Side-chain substitutions in a nanobody designed against an ABM domain-containing protein

The nanobody covered a patch of its target, an ABM domain-containing protein, where a helical face ran beside the edge of a β-sheet. The surface mixed small alanines and larger nonpolar side chains with several charged groups and some accessible backbone. All structures and binding effects described here were estimated by computation, and experiments would be needed to confirm them.

Target sequence: MSVVRIVRFKADPADTEEMLVRRAAMVDVVRAKVPGLVEARLSRLEDGTWMDQWHYRTPEDAAAAVADADRHPEVRAAFALVTDPVGEMAEIVDVR

Starting nanobody sequence: EVQLVESGGGLVQAGGSLRLSCVASGISSSGKAMAWYRQPPGNERDWVATIIFPVTLYADSVKGRFTVSRDNAKNTLYLQMNSLEPEDTATYYCWDIDRFIWGQGTLVTVSS

Computed backbone of the complex, before any changes:
């Protein structure tokens, strides 16, 4: 059963390019540790809020990724440009 | 305002047990992802255990000795710590993974 971790956050628009660079490094580190990370899709909502969706093959993959994330400099660097993050986990029940 | 408050720490002899509690006040974190971390004196914070969407994971150093549980009615996360060793001495923090909020910590000291 696959799952998606959804994080909504804000960031200074002036930091957008740097945020994307740091995010790419973070995704690389997490995928290396957790091969079950299928996709990390970042969207921007109409009000400027960012929505990041990380698709994992199993709930165990998601838990493992979250459990060790804070110990990686790349993860900390990416979150340094982020404010007011809010997360949730959802089961993926249908994909077409 | 959401706050996390840990309790249950203290001084215990090696081989002993403690149960830590983490109470979330404000908006309920029932069904949300939560974790326990610890910071030994003079060291960085270490991951201990995570409970997220039916899964519970433990660091190898605590498997078989520590158990995480949750009482959703009380909005409380527990860490049952058995067979404590001096190396378990640390300040223990709960972490709300979804709200990105740390508790203030509770000190556990394990004496030989």
């Amino acid at each position: 059963m696959s799952v998606v971790r959804i994080v909504r956050f804000k960031a200074d628009p002036a930091d957008t390019e740097e945020m994307l660079v740091r995010r790419a490094a973070m995704v690389d580190v997490v995928r290396a540790k957790v091969p079950g990370l299928v996709e990390a899709r970042l969207s921007r909502l109409e009000d400027g809020t960012w929505m990041d969706q990380w698709h994992y093959r199993t709930p165990e993959d998601a838990a493992a990724a979250v459990a060790d994330a804070d110990r990686h400099p790349e993860v900390r660097a990416a979150f340094a440009l982020v404010t007011d993050p809010v997360g949730e986990m959802a089961e993926i029940v249908d994909v077409r | 305002e959401v706050q996390l408050v840990e309790s249950g720490g203290g001084l215990v002899q090696a081989g002993g047990s403690l149960r830590l509690s983490c109470v979330a006040s404000g908006i309920s974190s029932s069904g949300k992802a939560m974790a326990w971390y610890r910071q030994p004196p003079g060291n960085e914070r270490d991951w201990v255990a995570t409970i997220i969407f039916p899964v519970t994971l433990y660091a190898d150093s605590v498997k078989g000795r520590f158990t995480v549980s949750r009482d959703n009615a009380k909005n409380t996360l527990y860490l049952q710590m058995n067979s404590l060793e001096p190396e378990d001495t640390a300040t223990y923090y709960c972490w709300d993974i979804d709200r990105f909020i740390w508790g203030q910590g509770t000190l556990v000291t394990v004496s030989s």

Residues are numbered sequentially along each chain, without an antibody numbering scheme. In the starting model, I52, V55 and L57 of the binder's CDR2 lay against the target's helical face, while I97, D98 and F100 of CDR3 engaged the strands and neighbouring residues. The binder's framework met target A67 and R71. Each round applied one or more substitutions to the nanobody, starting from the running best and being judged against it.

(1) V55I, in CDR2, reduced predicted binding. The valine had touched target P59, E60 and A63, whereas the isoleucine, one carbon larger, reached only the first two. Binder P54 and F100 picked up contacts, but the salt bridge from binder D46 to target R71 was lost, as were the packing of binder W47 on target A67 and the backbone hydrogen bond from binder D98 to target G87. These scattered changes suggested a shift in how the nanobody sat. The starting design remained the running best.

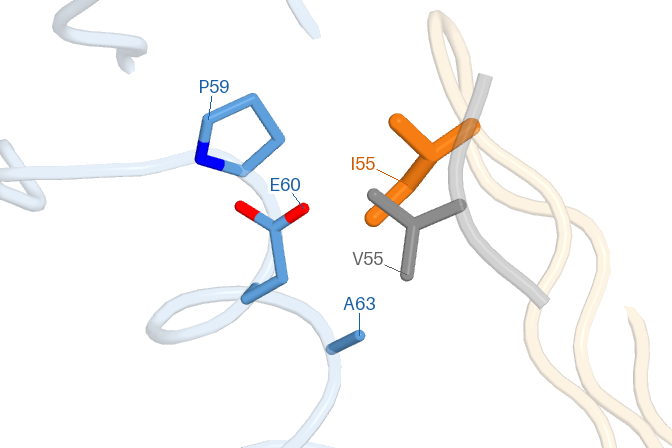
V55I beside target P59, E60 and A63, with the old side chain in gray, the new one in orange and target residues in blue. Dashes in these pictures mark polar contacts in a single prediction; the text counts only contacts that most of the models share.

(2) With I97L, D98Y and F100I together in CDR3, predicted affinity fell steeply. Binder I97 had made a backbone hydrogen bond to target R5 and rested on V66, D98 had formed a salt bridge with R5, and F100 had lain against target V7, F79, P85 and V86. The variant could not be placed reliably on the target, so its contacts were unknown. Removing both a charge pair and an aromatic ring was a plausible cause, though the three effects could not be separated. The variant was discarded.

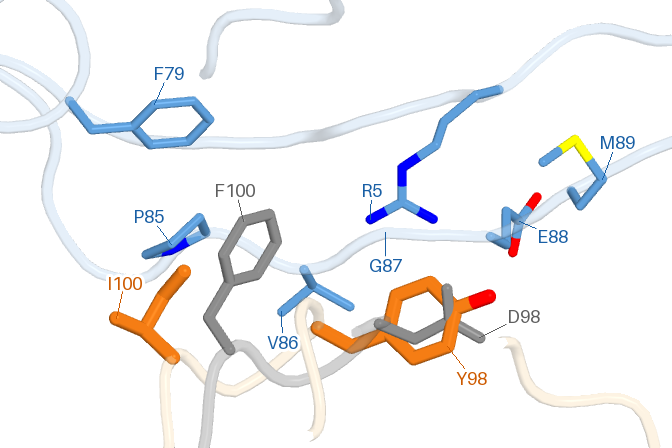
D98Y and F100I, with the variant laid onto the earlier design's pose, near target R5, F79, P85, V86 and G87.

(3) L57I in CDR2, combined with D98G, was predicted to be very harmful. The leucine had covered target A63 and A64, and the aspartate had paired with target R5 while its backbone bonded to G87. Again no dependable binding orientation emerged. Glycine offers no charge and loosens a loop, and isoleucine branches closer to the backbone than leucine, so either might have contributed. Neither was kept.

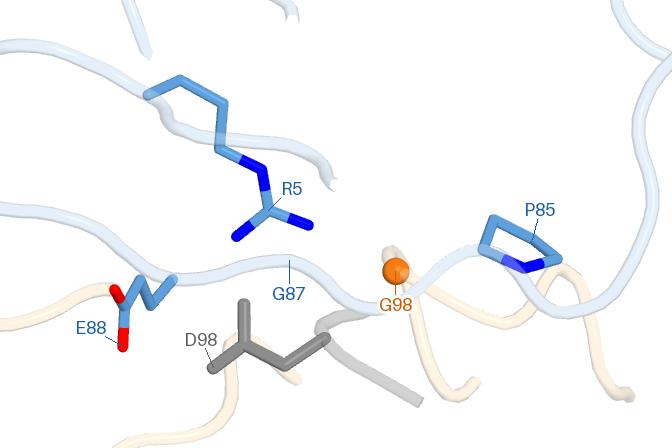
D98G near target R5, P85, G87 and E88.

(4) S29R in CDR1, together with V55I, improved the modelled interface. Binder residue 29 had no persistent contact with the target as either serine or arginine, while I55 now touched target P59, E60 and A63, as valine had. Binder Y37 gained packing and a hydrogen bond at target D70, and binder T50 bonded to the backbone of target A67. Two contacts disappeared, from binder R45 to target R71 and from binder I52 to target M89. Only S29R distinguished this variant from that of round 1, which implied an indirect benefit that its own contacts did not explain. Both substitutions entered the running best.

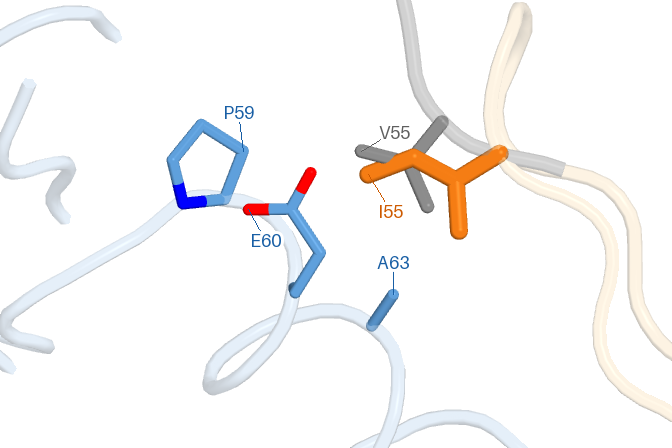
V55I with target P59, E60 and A63.

(5) The combination of I52H, I97V and D98P sharply reduced predicted binding. Binder I52 had rested on target A63, and I97 and D98 had held CDR3 against target R5, V66 and G87. The model gave no trustworthy placement for the variant. Proline lacks both the charge of aspartate and a backbone NH, so it could have disturbed the salt bridge and the strand pairing at once, although the other two substitutions may have shared the blame. All three were dropped.

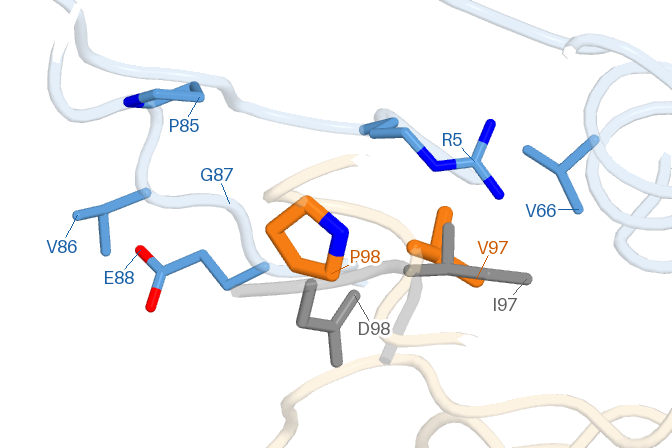
D98P and I97V near target R5, V66, V86 and G87.

(6) After R29K and G31L in CDR1 and I97V in CDR3, predicted affinity fell. Neither CDR1 position engaged the target consistently before or after, and V97 preserved the backbone bond to target R5 and the contact with V66. Binder Y37 lost its hold on target D70, and binder W47 lost a hydrogen bond to target A67. New contacts from binder E44 and R45 to target R71, and from binder I52 to target M89, apparently did not compensate. No single substitution could be held responsible, and the running best stood.

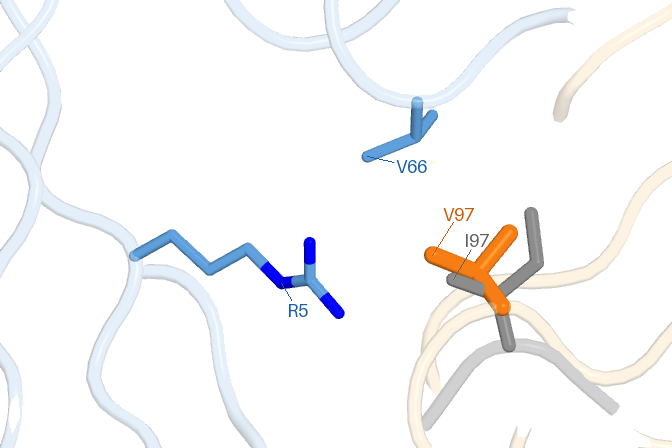
I97V beside target R5 and V66.

(7) M34V in CDR1 and I55A in CDR2 were jointly predicted to be harmful. Binder residue 34 stayed clear of the target. At position 55, alanine reached only target P59, giving up E60 and A63, so a methyl group was probably too short to cover this end of the helix. Binder R45, I52 and F53 gained contacts, but Y37 parted from target D70 and D46 from target R71. The pair was not retained.

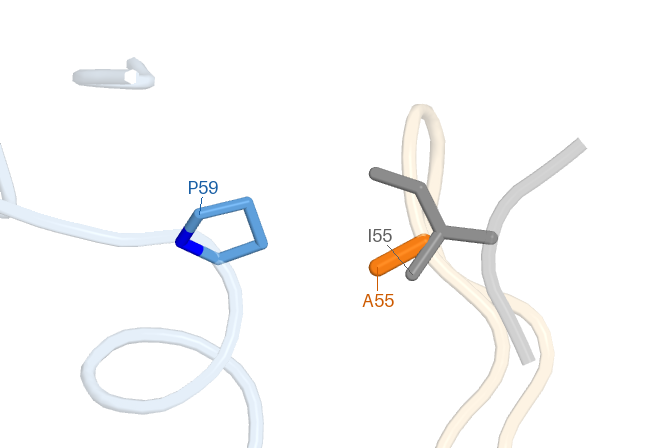
I55A near target P59, with the old binder laid onto the new pose.

(8) When W95R and D98Y were introduced into CDR3, the modelled interface deteriorated badly. The tryptophan had packed against target D70, which the arginine only grazed despite its complementary charge. Tyrosine at binder position 98 kept the backbone bond to target G87 and spread over R5, V66, E88 and M89, but could not form the salt bridge. Binder Y37, L57 and W102 also lost interactions. Wider packing at position 98 seemed a poor exchange for the charge pair, though the loss of W95 confounded that reading. The running best was unchanged.

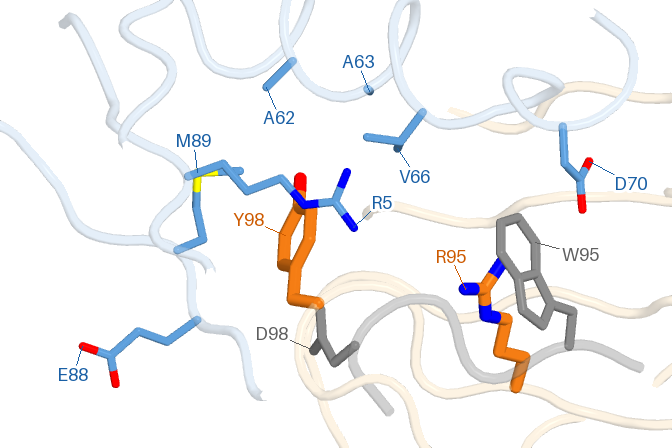
D98Y and W95R among target R5, V66, D70, E88 and M89.

(9) A33L, F53K and I97Y, one in each CDR, raised predicted affinity. Binder A33 had made no lasting contact, whereas leucine reached target V66, a suitable nonpolar partner. Y97 kept the backbone bond to target R5 and the packing on V66, and position 53 stayed off the target. Binder Y37 now hydrogen-bonded to target D70 itself in place of its backbone, while the binder's D46 salt bridge and W47 hydrogen bond were lost. Fuller burial of V66 was a reasonable explanation, but no substitution was tested alone. All three were carried forward.

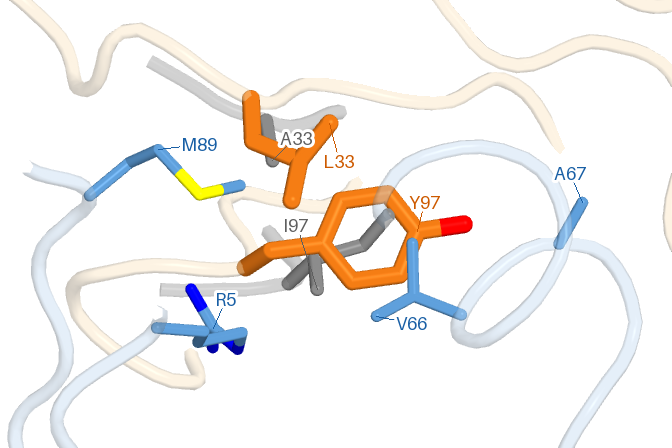
I97Y and A33L around target R5, V66, A67 and M89.

(10) Predicted binding was greatly reduced by I55T with F100M. The threonine hydrogen-bonded to target E60 but gave up the isoleucine's contact with P59. The methionine still touched target V7 and P85, yet no longer reached F79 or V86, probably because a thin, flexible chain covers less of this nonpolar patch than a ring does. The new hydrogen bond did not rescue the pair, which was set aside.

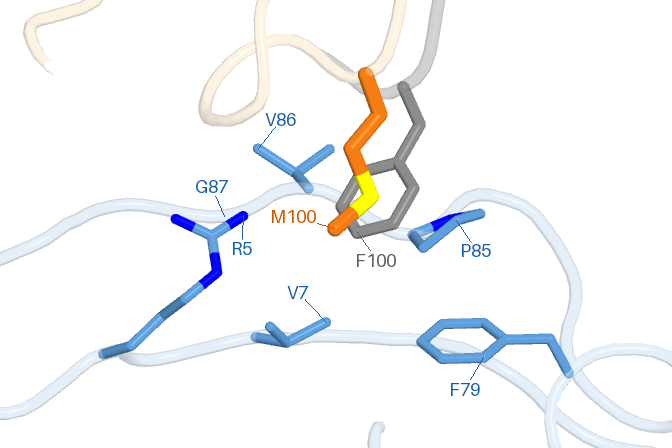
F100M near target V7, F79, P85 and V86.

(11) T50I, alone in CDR2, was predicted to be strongly harmful. The threonine had only brushed target A63, V66 and A67, and isoleucine packed against all three. Binder D46 regained its salt bridge with target R71, but binder W47 came away from target D68 and binder L57 from target A64. The larger side chain may have propped the nanobody off the helix, gaining local contact at its neighbours' expense. T50 was retained.

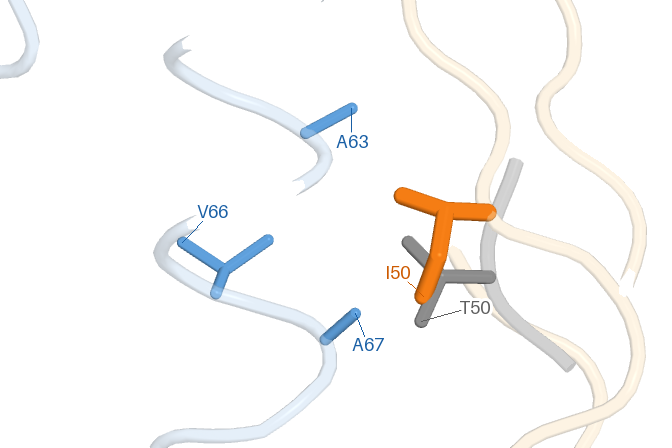
T50I facing target A63, V66 and A67.

(12) With D98H as the only substitution, predicted affinity fell. Histidine kept the backbone pairing with target G87 and made a further hydrogen bond to it, and binder I52 gained contact with target A63. The salt bridge to target R5 vanished, however, along with the packing on G87. This was the clearest evidence that the position favored a negative charge, which a largely neutral histidine could not supply. The aspartate stayed.

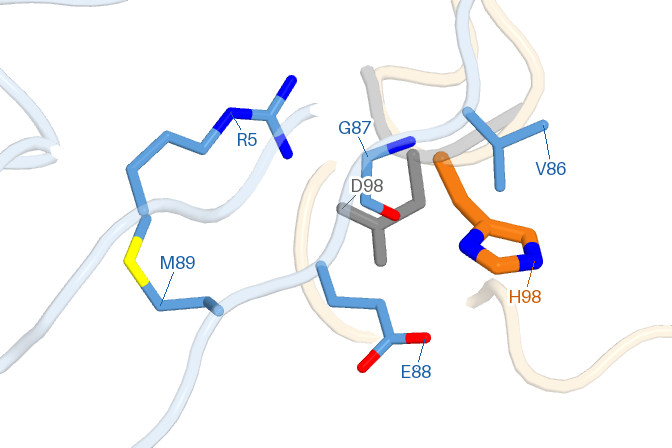
D98H near target R5, G87 and E88.

(13) Y97W made the modelled interface deteriorate. Like tyrosine, tryptophan bonded through its backbone to target R5 and lay on V66, and binder W47 even recovered a hydrogen bond to target A67. The contacts did not account for the decline, although the bulkier ring system may have fitted less comfortably. Y97 remained in the running best.

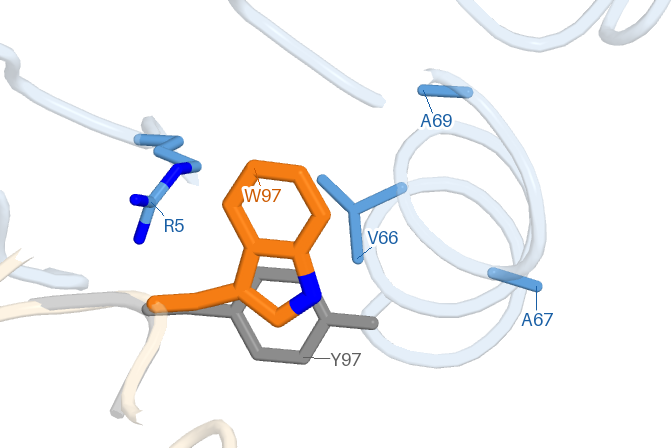
Y97W beside target R5, V66, A67 and A69.

(14) L57N paired with Y97F caused a large fall in predicted affinity. Phenylalanine reproduced the tyrosine's contacts with target R5 and V66. Asparagine only skimmed target A63, A64 and A67, where leucine had packed on the first two. A polar amide is a poor match for alanine methyl groups, making L57N the likelier cause, but a cost from removing the tyrosine hydroxyl could not be excluded. Both were rejected.

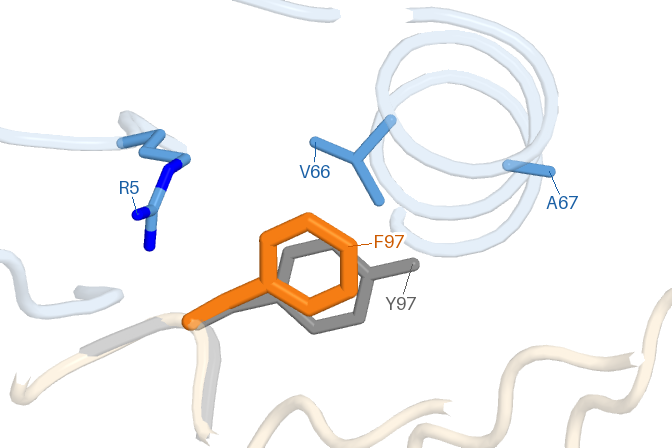
Y97F beside target R5, V66 and A67.

(15) I52V and F100L together reduced predicted binding severely. Binder I52 had touched target M89, and F100 had spanned target V7, F79, P85 and V86. With both side chains made smaller, no reliable complex was obtained. The result was consistent with a need for nonpolar bulk at one or both sites, and the running best did not change.

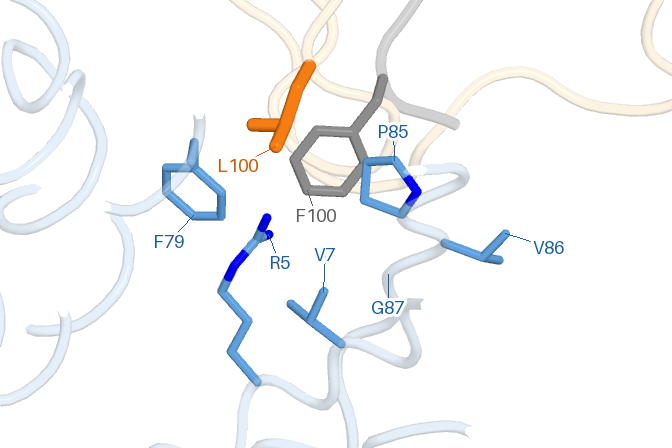
F100L near target V7, F79, P85 and V86.

(16) I52Y, alone in CDR2, was predicted to be helpful. Isoleucine had reached only target M89, whereas tyrosine also lay against P59 and A63, spanning the strand and the helix. Binder L33 gained contact with target M89, and binder T50 settled on target A67. The broad ring appeared to fill the space between the two structural elements while allowing its neighbours to pack more closely. This variant became the running best.

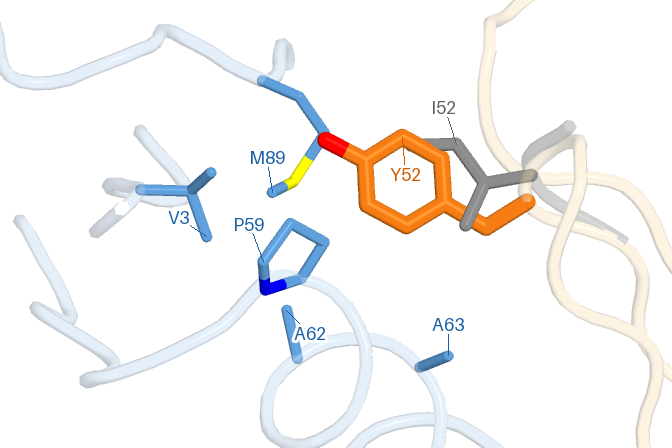
I52Y among target V3, P59, A62, A63 and M89.

(17) Under Y52R, I55M and Y97I, the modelled interface deteriorated markedly. The arginine touched target M89 and hydrogen-bonded to its backbone, but left P59 and A63. The methionine added target A63 to the contacts of position 55, and I97 kept those of the tyrosine. Binder L33 lost both target V66 and M89, and binder Y37 exchanged its hydrogen bond to target D70 for one to the A67 backbone. Removing two rings may have loosened the central nonpolar cluster, though the individual effects were unresolved. None was adopted.

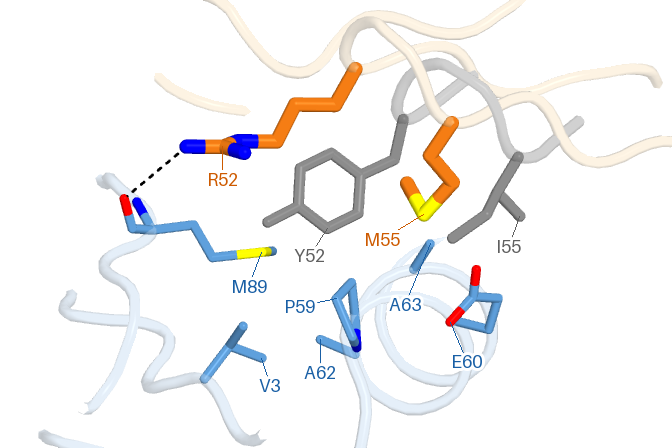
I55M and Y52R near target P59, E60, A63 and M89.

(18) L33I, Y52P and Y97K lowered predicted affinity drastically. The original binder residues had together covered target P59, A63, V66 and M89, and the variant had no credible docked position. Proline could hardly span the same gap as tyrosine, and lysine would bring a positive charge near target R5, but these remained inferences about a triple change. The variant was discarded.

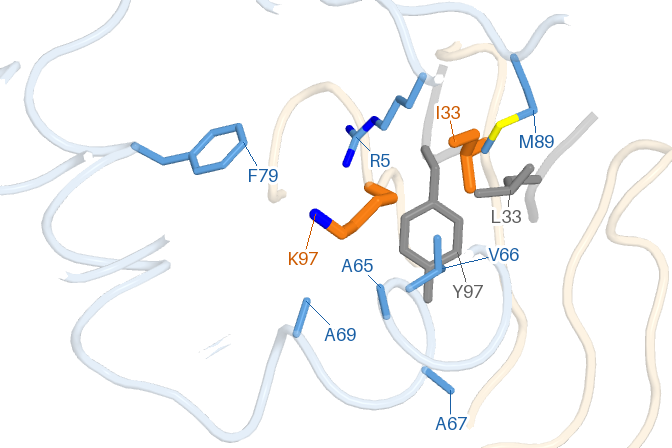
Y97K and L33I near target R5, V66, A67 and M89.

The best design overall was that of round 16, carrying S29R, A33L, I52Y, F53K, V55I and I97Y. Its predicted binding was greatly improved over the start, and its interface was modelled with confidence.

Final nanobody sequence: EVQLVESGGGLVQAGGSLRLSCVASGISRSGKLMAWYRQPPGNERDWVATIYKPITLYADSVKGRFTVSRDNAKNTLYLQMNSLEPEDTATYYCWDYDRFIWGQGTLVTVSS

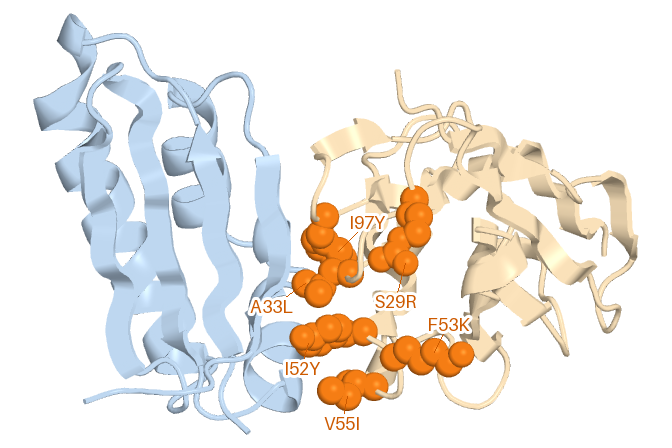
The final complex, with the target in pale blue, the binder in pale orange and side chains that differ from the start as orange spheres.

Along the target's sheet, the predictions favored an aspartate at binder position 98, paired with target R5, and backbone hydrogen bonds from binder 97 and 98 to target R5 and G87. They also favored phenylalanine at binder 100 over target V7, F79, P85 and V86, although its replacements were only tested alongside other substitutions. In the centre, the preferred arrangement had binder Y52 bridging target P59, A63 and M89, with binder L33 and Y97 covering target V66. Along the helix, it placed medium-sized nonpolar side chains at binder 55 and 57 and a small threonine at 50, supported by framework Y37 on target D70 and W47 on target A67 and D68.

The predictions argued against removing the charge at binder 98, enlarging 50 to isoleucine or 97 to tryptophan and, less directly, putting smaller or polar side chains at 52, 55, 57 or 100. Added contacts were not sufficient in themselves, and the favored design covered the target's nonpolar surface while preserving the salt bridge and backbone pairing beside it.